Nanobody substitutions against a Paraglaciecola MliC family protein

The target is an MliC family protein from Paraglaciecola, possibly a single domain of it: MFRFHKKYILLIVSMVLTACGQSTEMTSEQEYYEVTYDCERGQPILVHFYKEQELAELIREGQVTELKQEPSASGYYYTNMKVSIRGKGNELTLEIGRMAAITCRAR

The starting binder is a nanobody, numbered sequentially along the chain: DVQLVESGGGLVQPGGSLRLSCAASGRTFRLAAFGWFRQAPGKAREFVVAINDKGRTKDAVSLEGRFTISRDNAKNTVYLQINSLRPEDTAVYYCASDPFAKLSDVEEDSDYLYWGQGTLVTVSS

Co-folded model of the target and the binder:
């Protein structure tokens, strides 16, 4: 008859929020992917994917929209509840509000 | 933005081995998945093997394990080791990369955003 196993461990990842020092922007050399897409409707868009920060910047018609990563079974999905992009490889689907989805392809 | 440059192709004899390299530009190498594809003359490009950002791999079953992918994040380089070369392995070999590809979804050209120009492997005595 076996007893219950003890749970060992919370690995406490000490966040170096230490000293209330905050990471300065000197560590802000963030890796991102920049991709230009041609869309079936409208003008081209530019996307900056900040994979590690789980965010993307959609640059469209001179406006920058910040989008947050959400779970996806395939490829990526970024949204702010009104605007979303999802896709994989060279394809991107853009959705804005209740408008029909716009298919875009990497230039 | 991202460049992939394959090298190491050439003429080899049947039964030989060859290692191909794929040098990737940029600081985003460690976040990406990579795949190798090949295209024989007159045929469609076909999947060979892929590796994700955690180092897990998937290979085409029909190739009987003769093709091994590896990555060196310090050198921003992906390798393809080809063993027991056969004449039907003659093809242009392509490296491909995508920041979001998942191993369940790596076998199609459309899964990859970036492509190299290819390196020719000829297997002939």
């Amino acid at each position: 008859m076996f007893r219950f196993h003890k749970k060992y461990i919370l690995l406490i990842v000490s966040m170096v929020l230490t000293a209330c020092g905050q990471s300065t922007e000197m560590t802000s050399e963030q890796e991102y992917y920049e991709v230009t897409y041609d869309c079936e409707r409208g003008q081209p868009i530019l996307v900056h994917f900040y994979k590690e920060q789980e965010l993307a910047e959609l640059i469209r018609e001179g406006q920058v929209t910040e989008l947050k990563q959400e779970p996806s079974a395939s490829g990526y999905y970024y949204t702010n509840m009104k605007v979303s992009i999802r896709g994989k490889g060279n394809e991107l689907t853009l959705e804005i509000g209740r408008m029909a989805a716009i298919t875009c392809r990497a230039r | 933005d991202v460049q992939l440059v394959e090298s190491g192709g050439g003429l080899v004899q049947p039964g030989g081995s060859l290692r191909l390299s794929c040098a990737a530009s940029g600081r985003t190498f460690r976040l990406a998945a990579f795949g190798w594809f090949r295209q024989a003359p007159g045929k469609a490009r076909e999947f060979v093997v892929a590796i994700n950002d955690k180092g897990r791999t998937k290979d085409a079953v029909s190739l009987e394990g003769r093709f091994t992918i590896s990555r060196d994040n310090a050198k921003n380089t992906v390798y393809l080791q080809i063993n027991s070369l056969r004449p039907e392995d003659t093809a242009v070999y392509y490296c491909a990369s995508d920041p979001f590809a998942k191993l369940s979804d790596v076998e199609e050209d459309s899964d990859y955003l970036y492509w190299g120009q290819g390196t020719l492997v000829t297997v002939s005595s």

All structures and outcomes here are computed predictions, and none comes from an assay.

1. The first candidate carries p.Asp98Ser, at a CDR3 aspartate that only grazes the target's Gly89. My read on the prediction is a probable loss in affinity. Ser98 finds no stable contact, and although the binder's Asp105 and Ser110 pick up hydrogen bonds, its Phe100 stops packing against the target's Lys51, Gly75 and Tyr78. I suspect the aspartate helps hold CDR3 in shape. The starting sequence remains the working design.

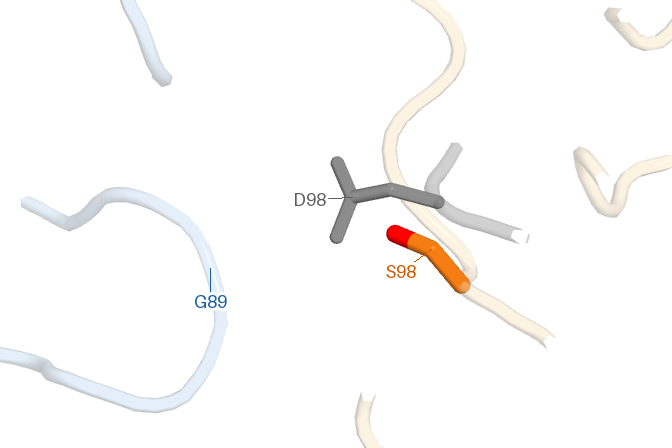
The p.Asp98Ser substitution near the target's Gly89, with the old side chain in gray, the new one in orange and target residues in blue. These views use one predicted model apiece and draw its polar contacts as dashes; a bond that most other predictions lack is treated as absent in the text.

2. In CDR1, p.Arg30Asn replaces an arginine that forms a salt bridge with Glu52, on a target helix. With this substitution, the target is predicted to find the binder a looser partner. Asn30 makes no lasting contact, and the binder's Phe100 slips off the target's Gly75. A short, neutral amide probably cannot stand in for arginine's reach and charge. Arg30 stays.

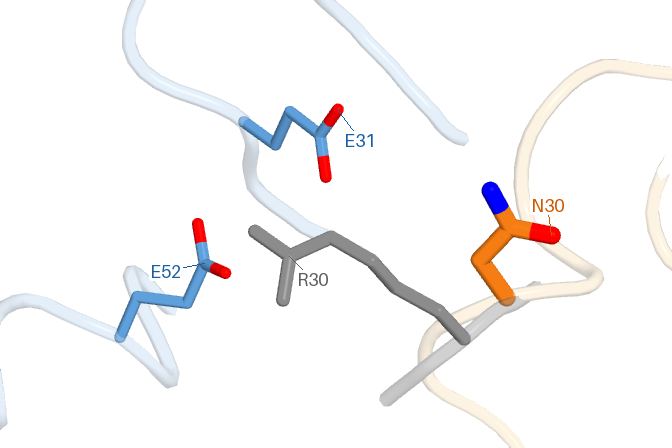
The p.Arg30Asn substitution with the target's Glu31 and Glu52.

3. Next is p.Leu113Thr, where the CDR3 leucine rests on the target's Gly89 and Asn90 loop. For this variant, the modelled interface binds worse. Thr113 packs against the target's Phe2 and Val35 and hydrogen-bonds to the Gly89 backbone, but leaves Asn90. The new contacts apparently do not make up for leucine's fit against the loop, so the working design is unchanged.

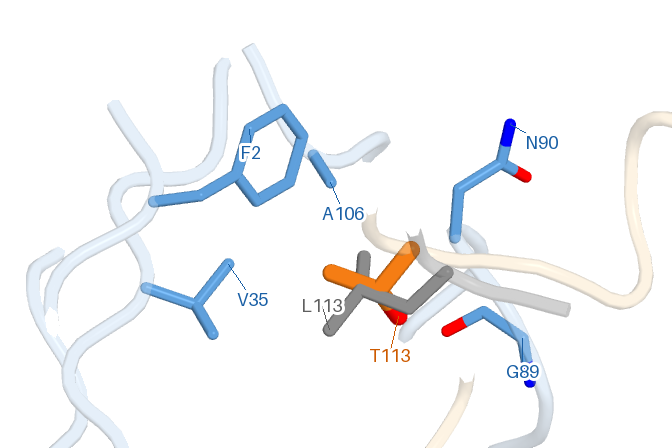
The p.Leu113Thr substitution among the target's Phe2, Val35, Gly89, Asn90 and Ala106.

4. This candidate combines p.Leu31Glu and p.Asp111Leu. In CDR1, Leu31 packs on the target's Lys51 and Glu52 and makes a backbone hydrogen bond to Lys51; in CDR3, Asp111 forms a salt bridge with the target's Lys88. Set against the working design, its predicted binding is far inferior. No reliable pose emerges, so there are no new contacts to read. A glutamate beside the target's Glu52 could be repelled, but I cannot separate the two substitutions. Neither is kept.

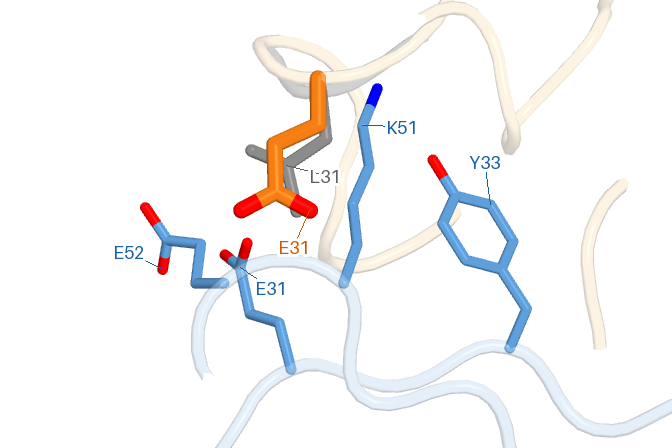
The p.Leu31Glu substitution, laid onto the earlier design's pose, with the target's Glu31, Tyr33, Lys51 and Glu52.

5. With p.Asp111Ile, the aspartate paired with the target's Lys88 is changed alone. The substitution seems to enhance predicted affinity. Ile111 packs against Lys88 and makes a backbone-to-backbone hydrogen bond with the target's Gly89. The binder's Glu108 now forms the salt bridge to Lys88, while its Asp105 gives that bridge up and its Phe100 leaves the target's Lys51. Lysine offers a hydrocarbon stem as well as a charged tip, and this arrangement probably makes good use of both. This becomes the working design.

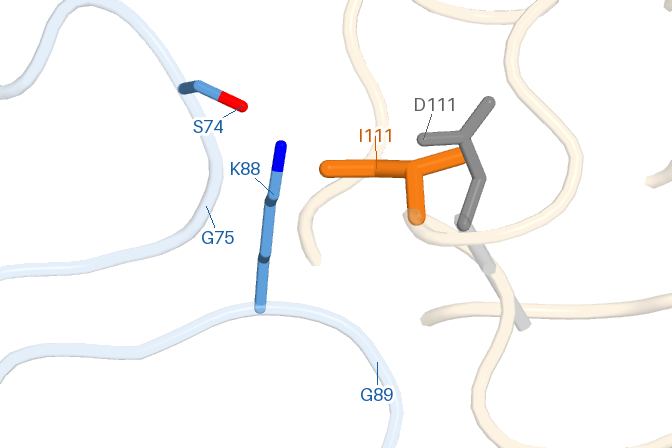
The p.Asp111Ile substitution with the target's Ser74, Gly75, Lys88 and Gly89.

6. On that background, p.Leu113Ile swaps the leucine lying over the target's Gly89 and Asn90 for its isomer. My read on the model is a large loss in affinity. Ile113 still touches Gly89 and reaches the target's Val35 and Ala106, but loses Asn90, as threonine did. Both replacements branch at the beta carbon, close to the backbone, so shape probably matters here beyond simple hydrophobicity. Leu113 stays.

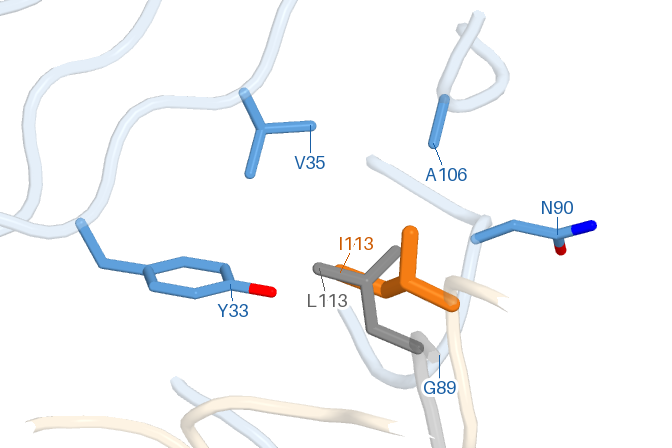
The p.Leu113Ile substitution among the target's Tyr33, Val35, Gly89, Asn90 and Ala106.

7. Here p.Asp98His accompanies p.Leu113Ile, changing both the CDR3 aspartate that skims the target's Gly89 and the leucine packed on Gly89 and Asn90. The target is expected to find this binder a much looser partner. The complex cannot be modelled with confidence. Since Ile113 was already costly alone, this says little about histidine beyond its failure to rescue the design. Both are dropped.

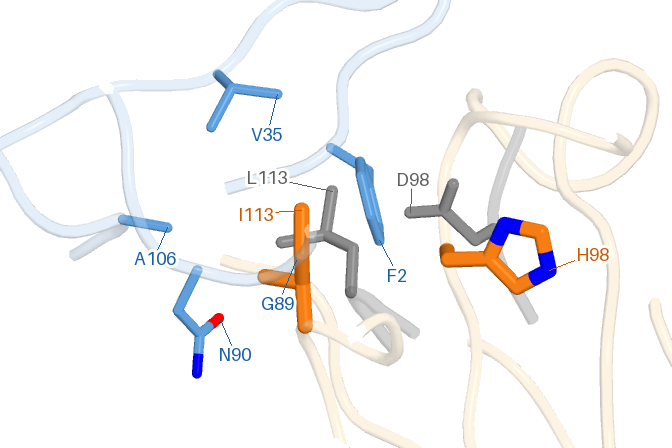
The p.Leu113Ile and p.Asp98His substitutions with the target's Phe2, Val35, Gly89, Asn90 and Ala106.

8. The substitution p.Asp105Glu lengthens a CDR3 side chain that hydrogen-bonds to Ser74, in a target loop. For this variant, the interface is predicted to bind much worse. There is no trustworthy pose to explain why. The charge is the same, so my guess is that the extra methylene fits poorly against the target or within CDR3 itself. Asp105 is retained.

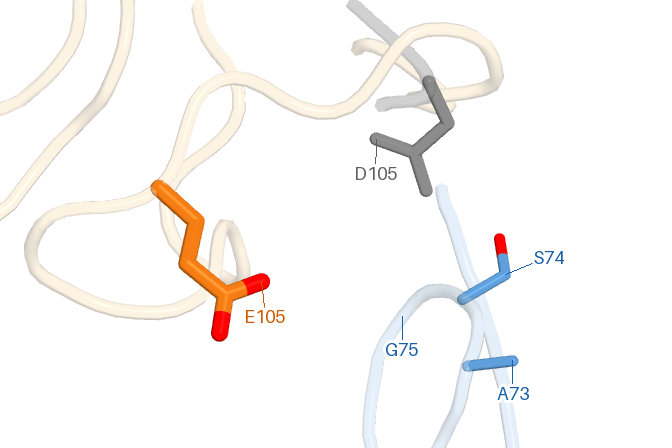
The p.Asp105Glu substitution, laid onto the earlier design's pose, beside the target's Ala73, Ser74 and Gly75.

9. This candidate pairs p.Asp98Thr with p.Ser110Arg. Both CDR3 residues lightly touch the target's Gly89, and Ser110 also brushes its Lys88. Compared with the working design, computed binding is far inferior. Thr98 has no steady partner, and Arg110 puts positive charge close to Lys88. The binder's Asp105 gains contacts with the target's Gly75 and Lys88, but Ile111 loses its backbone bond and Phe100 leaves the target's Gly75 and Tyr78. Repulsion may contribute, though Phe100 also shifted when Asp98 alone was replaced. Neither substitution is kept.

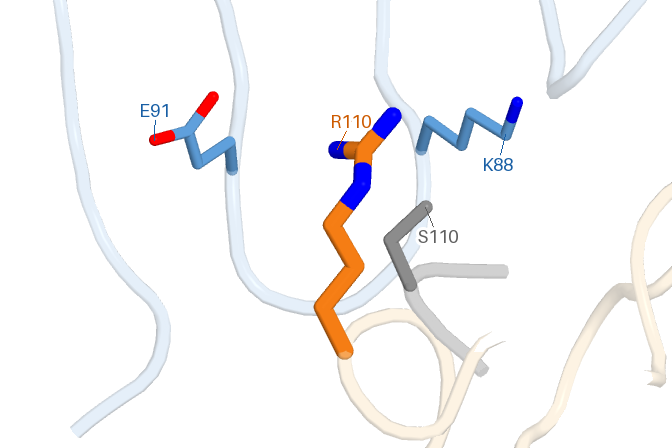
The p.Ser110Arg substitution with the target's Lys88 and Glu91.

10. In CDR3, p.Lys102Tyr replaces a lysine that hydrogen-bonds to the backbone of the target's Ser72 and Gly75. It seems to diminish predicted affinity sharply. The variant has no convincing docked position. A flexible lysine can bring its amino group to several backbone carbonyls in a loop, which a bulky, rigid phenol probably cannot imitate. Lys102 stays.

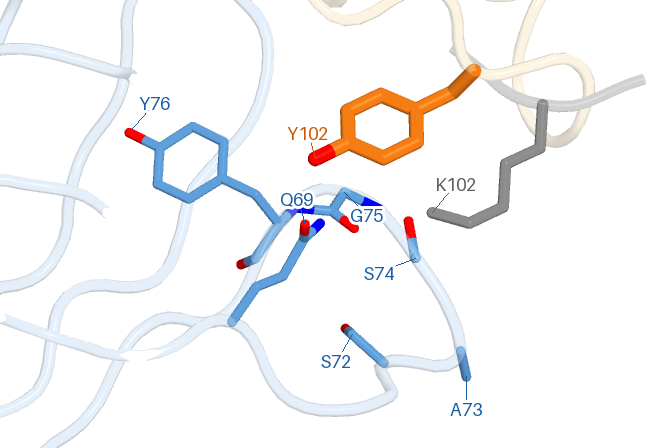
The p.Lys102Tyr substitution beside the target's Gln69 and the stretch from Ser72 to Tyr76.

11. With p.Ile111Leu, the change falls on the isoleucine that packs against the target's Lys88 and bonds to the Gly89 backbone. My read on the prediction is a steep fall in affinity. Leu111 keeps both interactions, so the contacts do not explain the result. One possibility is that beta branching steadies the backbone here, the opposite of the apparent preference at binder position 113. The working design keeps Ile111.

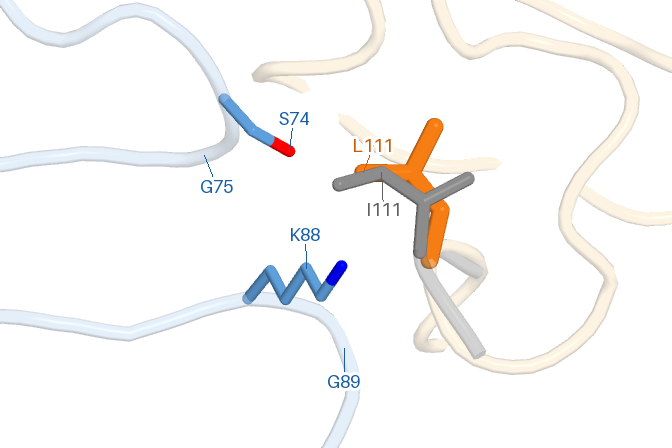
The p.Ile111Leu substitution with the target's Ser74, Gly75, Lys88 and Gly89.

12. This candidate combines p.Ala32Leu and p.Ile111Thr. The CDR1 alanine hardly reaches the target's Tyr33, while Ile111 lies against the target's Lys88 and pairs with the Gly89 backbone. With both built in, the target is predicted to find the binder a tighter partner. Leu32 now packs on Tyr33. Thr111 keeps the backbone bond without the Lys88 packing, and the binder's Asp105 releases the target's Ser74. Leucine plausibly fills space beside the aromatic ring while threonine preserves beta branching, but neither can be credited separately. Both enter the working design.

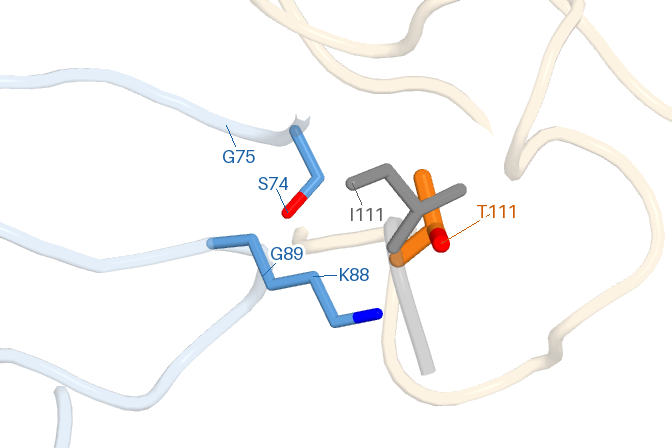
The p.Ile111Thr substitution with the target's Ser74, Gly75, Lys88 and Gly89.

13. Next come p.Leu31Phe and p.Tyr114Leu. Leu31 packs on the target's Glu52 and makes a backbone bond to its Lys51; Tyr114, in CDR3, now only brushes the target's Phe2 and Tyr33. For this variant, the modelled interface binds worse. Phe31 keeps leucine's contacts and adds packing on Lys51, while Leu114 has no settled contact. The binder's Thr28 and Leu32 both lose the target's Tyr33, and Thr111 loses its bond to Gly89. Either substitution might unsettle the neighboring loops, and neither is carried forward.

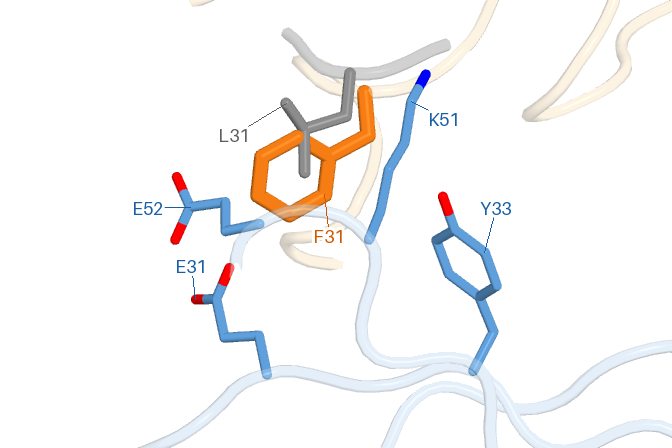
The p.Leu31Phe substitution with the target's Glu31, Tyr33, Lys51 and Glu52.

14. In CDR1, p.Arg27Tyr and p.Arg30Leu replace an arginine that skims the target's Phe4, Lys6 and Glu31 and another that bridges to its Glu52. Set against the working design, predicted binding is far inferior. Tyr27 packs on the target's Phe4 and Tyr33, but Leu30 finds no partner. The binder's Thr28 and Leu32 lose their hold on Tyr33, while its Asp105 gains a bond to the target's Gly75 backbone. Losing the Glu52 bridge probably contributes, as with Asn30, and Tyr27 may displace its neighbors. Both arginines stay.

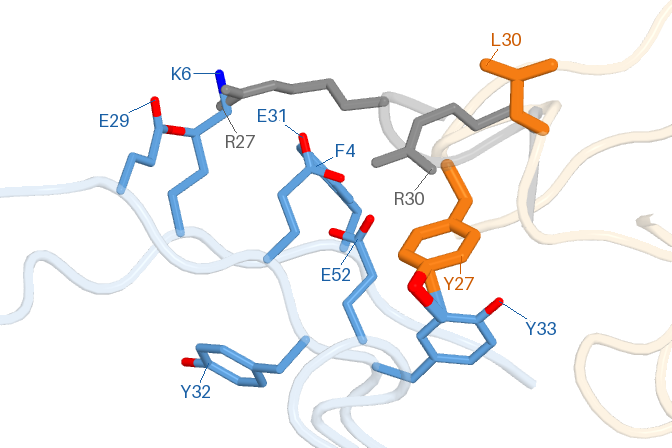
The p.Arg27Tyr and p.Arg30Leu substitutions with target residues including Phe4, Glu31, Tyr33 and Glu52.

15. This candidate carries p.Leu31Ser, at the leucine contacting the target's Lys51 and Glu52, and p.Tyr114Asp, at the tyrosine grazing its Phe2 and Tyr33. The pair seems to diminish computed affinity greatly. Ser31 keeps the Lys51 backbone bond and hydrogen-bonds to Tyr33, but no longer packs on Glu52; Asp114 just brushes the target's Met1 and Phe2. The binder's Asp105 regains the target's Ser74, while Thr28 loses its Tyr33 bond and Arg30 its salt bridge. Leu31 may help seat CDR1, though Asp114 could share the blame. Both substitutions are discarded.

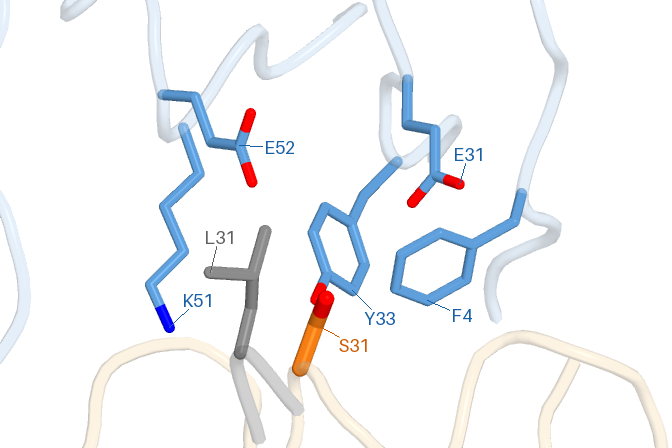
The p.Leu31Ser substitution with the target's Phe4, Glu31, Tyr33, Lys51 and Glu52.

16. On its own, p.Arg27Asp reverses the charge of the CDR1 residue lying loosely by the target's Phe4, Lys6 and Glu31. My read on the model is a large drop in affinity. Asp27 packs on Phe4, and the binder's Phe100 loses the target's Tyr78. These changes hardly account for so big an effect. Arg27 formed a salt bridge with the target's Glu29 in the starting design, so I suspect this acidic stretch favors positive charge even without close contact. Arg27 stays.

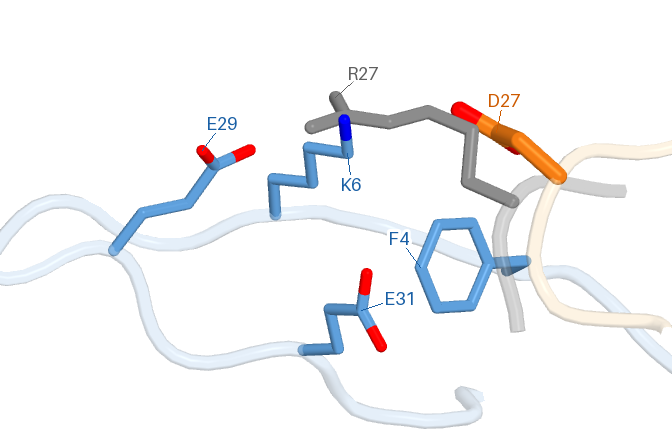
The p.Arg27Asp substitution with the target's Phe4, Lys6, Glu29 and Glu31.

17. Here p.Asp53Lys is paired with p.Asp98Ala. Asp53, in CDR2, forms a salt bridge with the target's Lys51, and Asp98 glances off its Gly89. The target is predicted to find this binder a far looser partner. No dependable pose results. Lys53 would turn an attractive charge pair into a repulsive one, but replacing Asp98 was unfavorable alone with serine, so both may contribute. The working design stands.

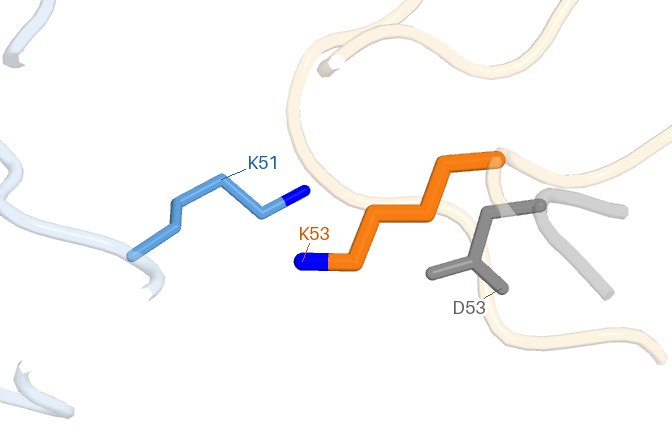
The p.Asp53Lys substitution with the target's Lys51.

The best design overall is candidate 12, which differs from the start by p.Ala32Leu and p.Asp111Thr. It has a confidently modelled interface and is predicted to bind far better than the starting nanobody.

Its sequence is: DVQLVESGGGLVQPGGSLRLSCAASGRTFRLLAFGWFRQAPGKAREFVVAINDKGRTKDAVSLEGRFTISRDNAKNTVYLQINSLRPEDTAVYYCASDPFAKLSDVEEDSTYLYWGQGTLVTVSS

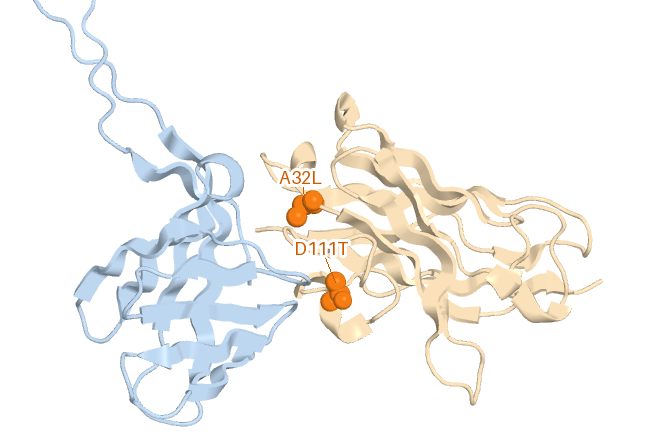
The whole final complex, with the target in pale blue, the binder in pale orange and the side chains that differ from the start as orange spheres.

Against this target, the predictions favor nonpolar packing framed by matched charges. The binder's Phe100 lies against the target's Phe49, Gly75, Tyr76 and Tyr78, while its Pro99 and Leu32 pack on Tyr33 and Thr28 adds a backbone bond there. Phe100, Pro99 and Thr28 were never varied, so their importance is inferred from the structures. At the target's Lys51 and Glu52, the favored binder has an acid at 53, an arginine at 30 and a leucine at 31.

Along the target's Lys88 to Asn90, the predictions favor a beta-branched isoleucine or threonine at binder position 111, bonded to the Gly89 backbone, with Glu108 supplying the countercharge and leucine at 113. The target's Ser72 to Gly75 loop appears to suit the binder's Lys102. The models also favor keeping the binder's Arg27, Asp98 and Asp105, although they make little contact in the final complex.

The predictions argue against placing like charges near the target's Lys51, Glu52, Lys88 or the Glu29 and Glu31 stretch, though much of that evidence comes from paired substitutions. They also discourage assuming that a conservative swap is safe: exchanging leucine and isoleucine at binder position 111 or 113, or lengthening Asp105 to glutamate, each brings a large predicted loss.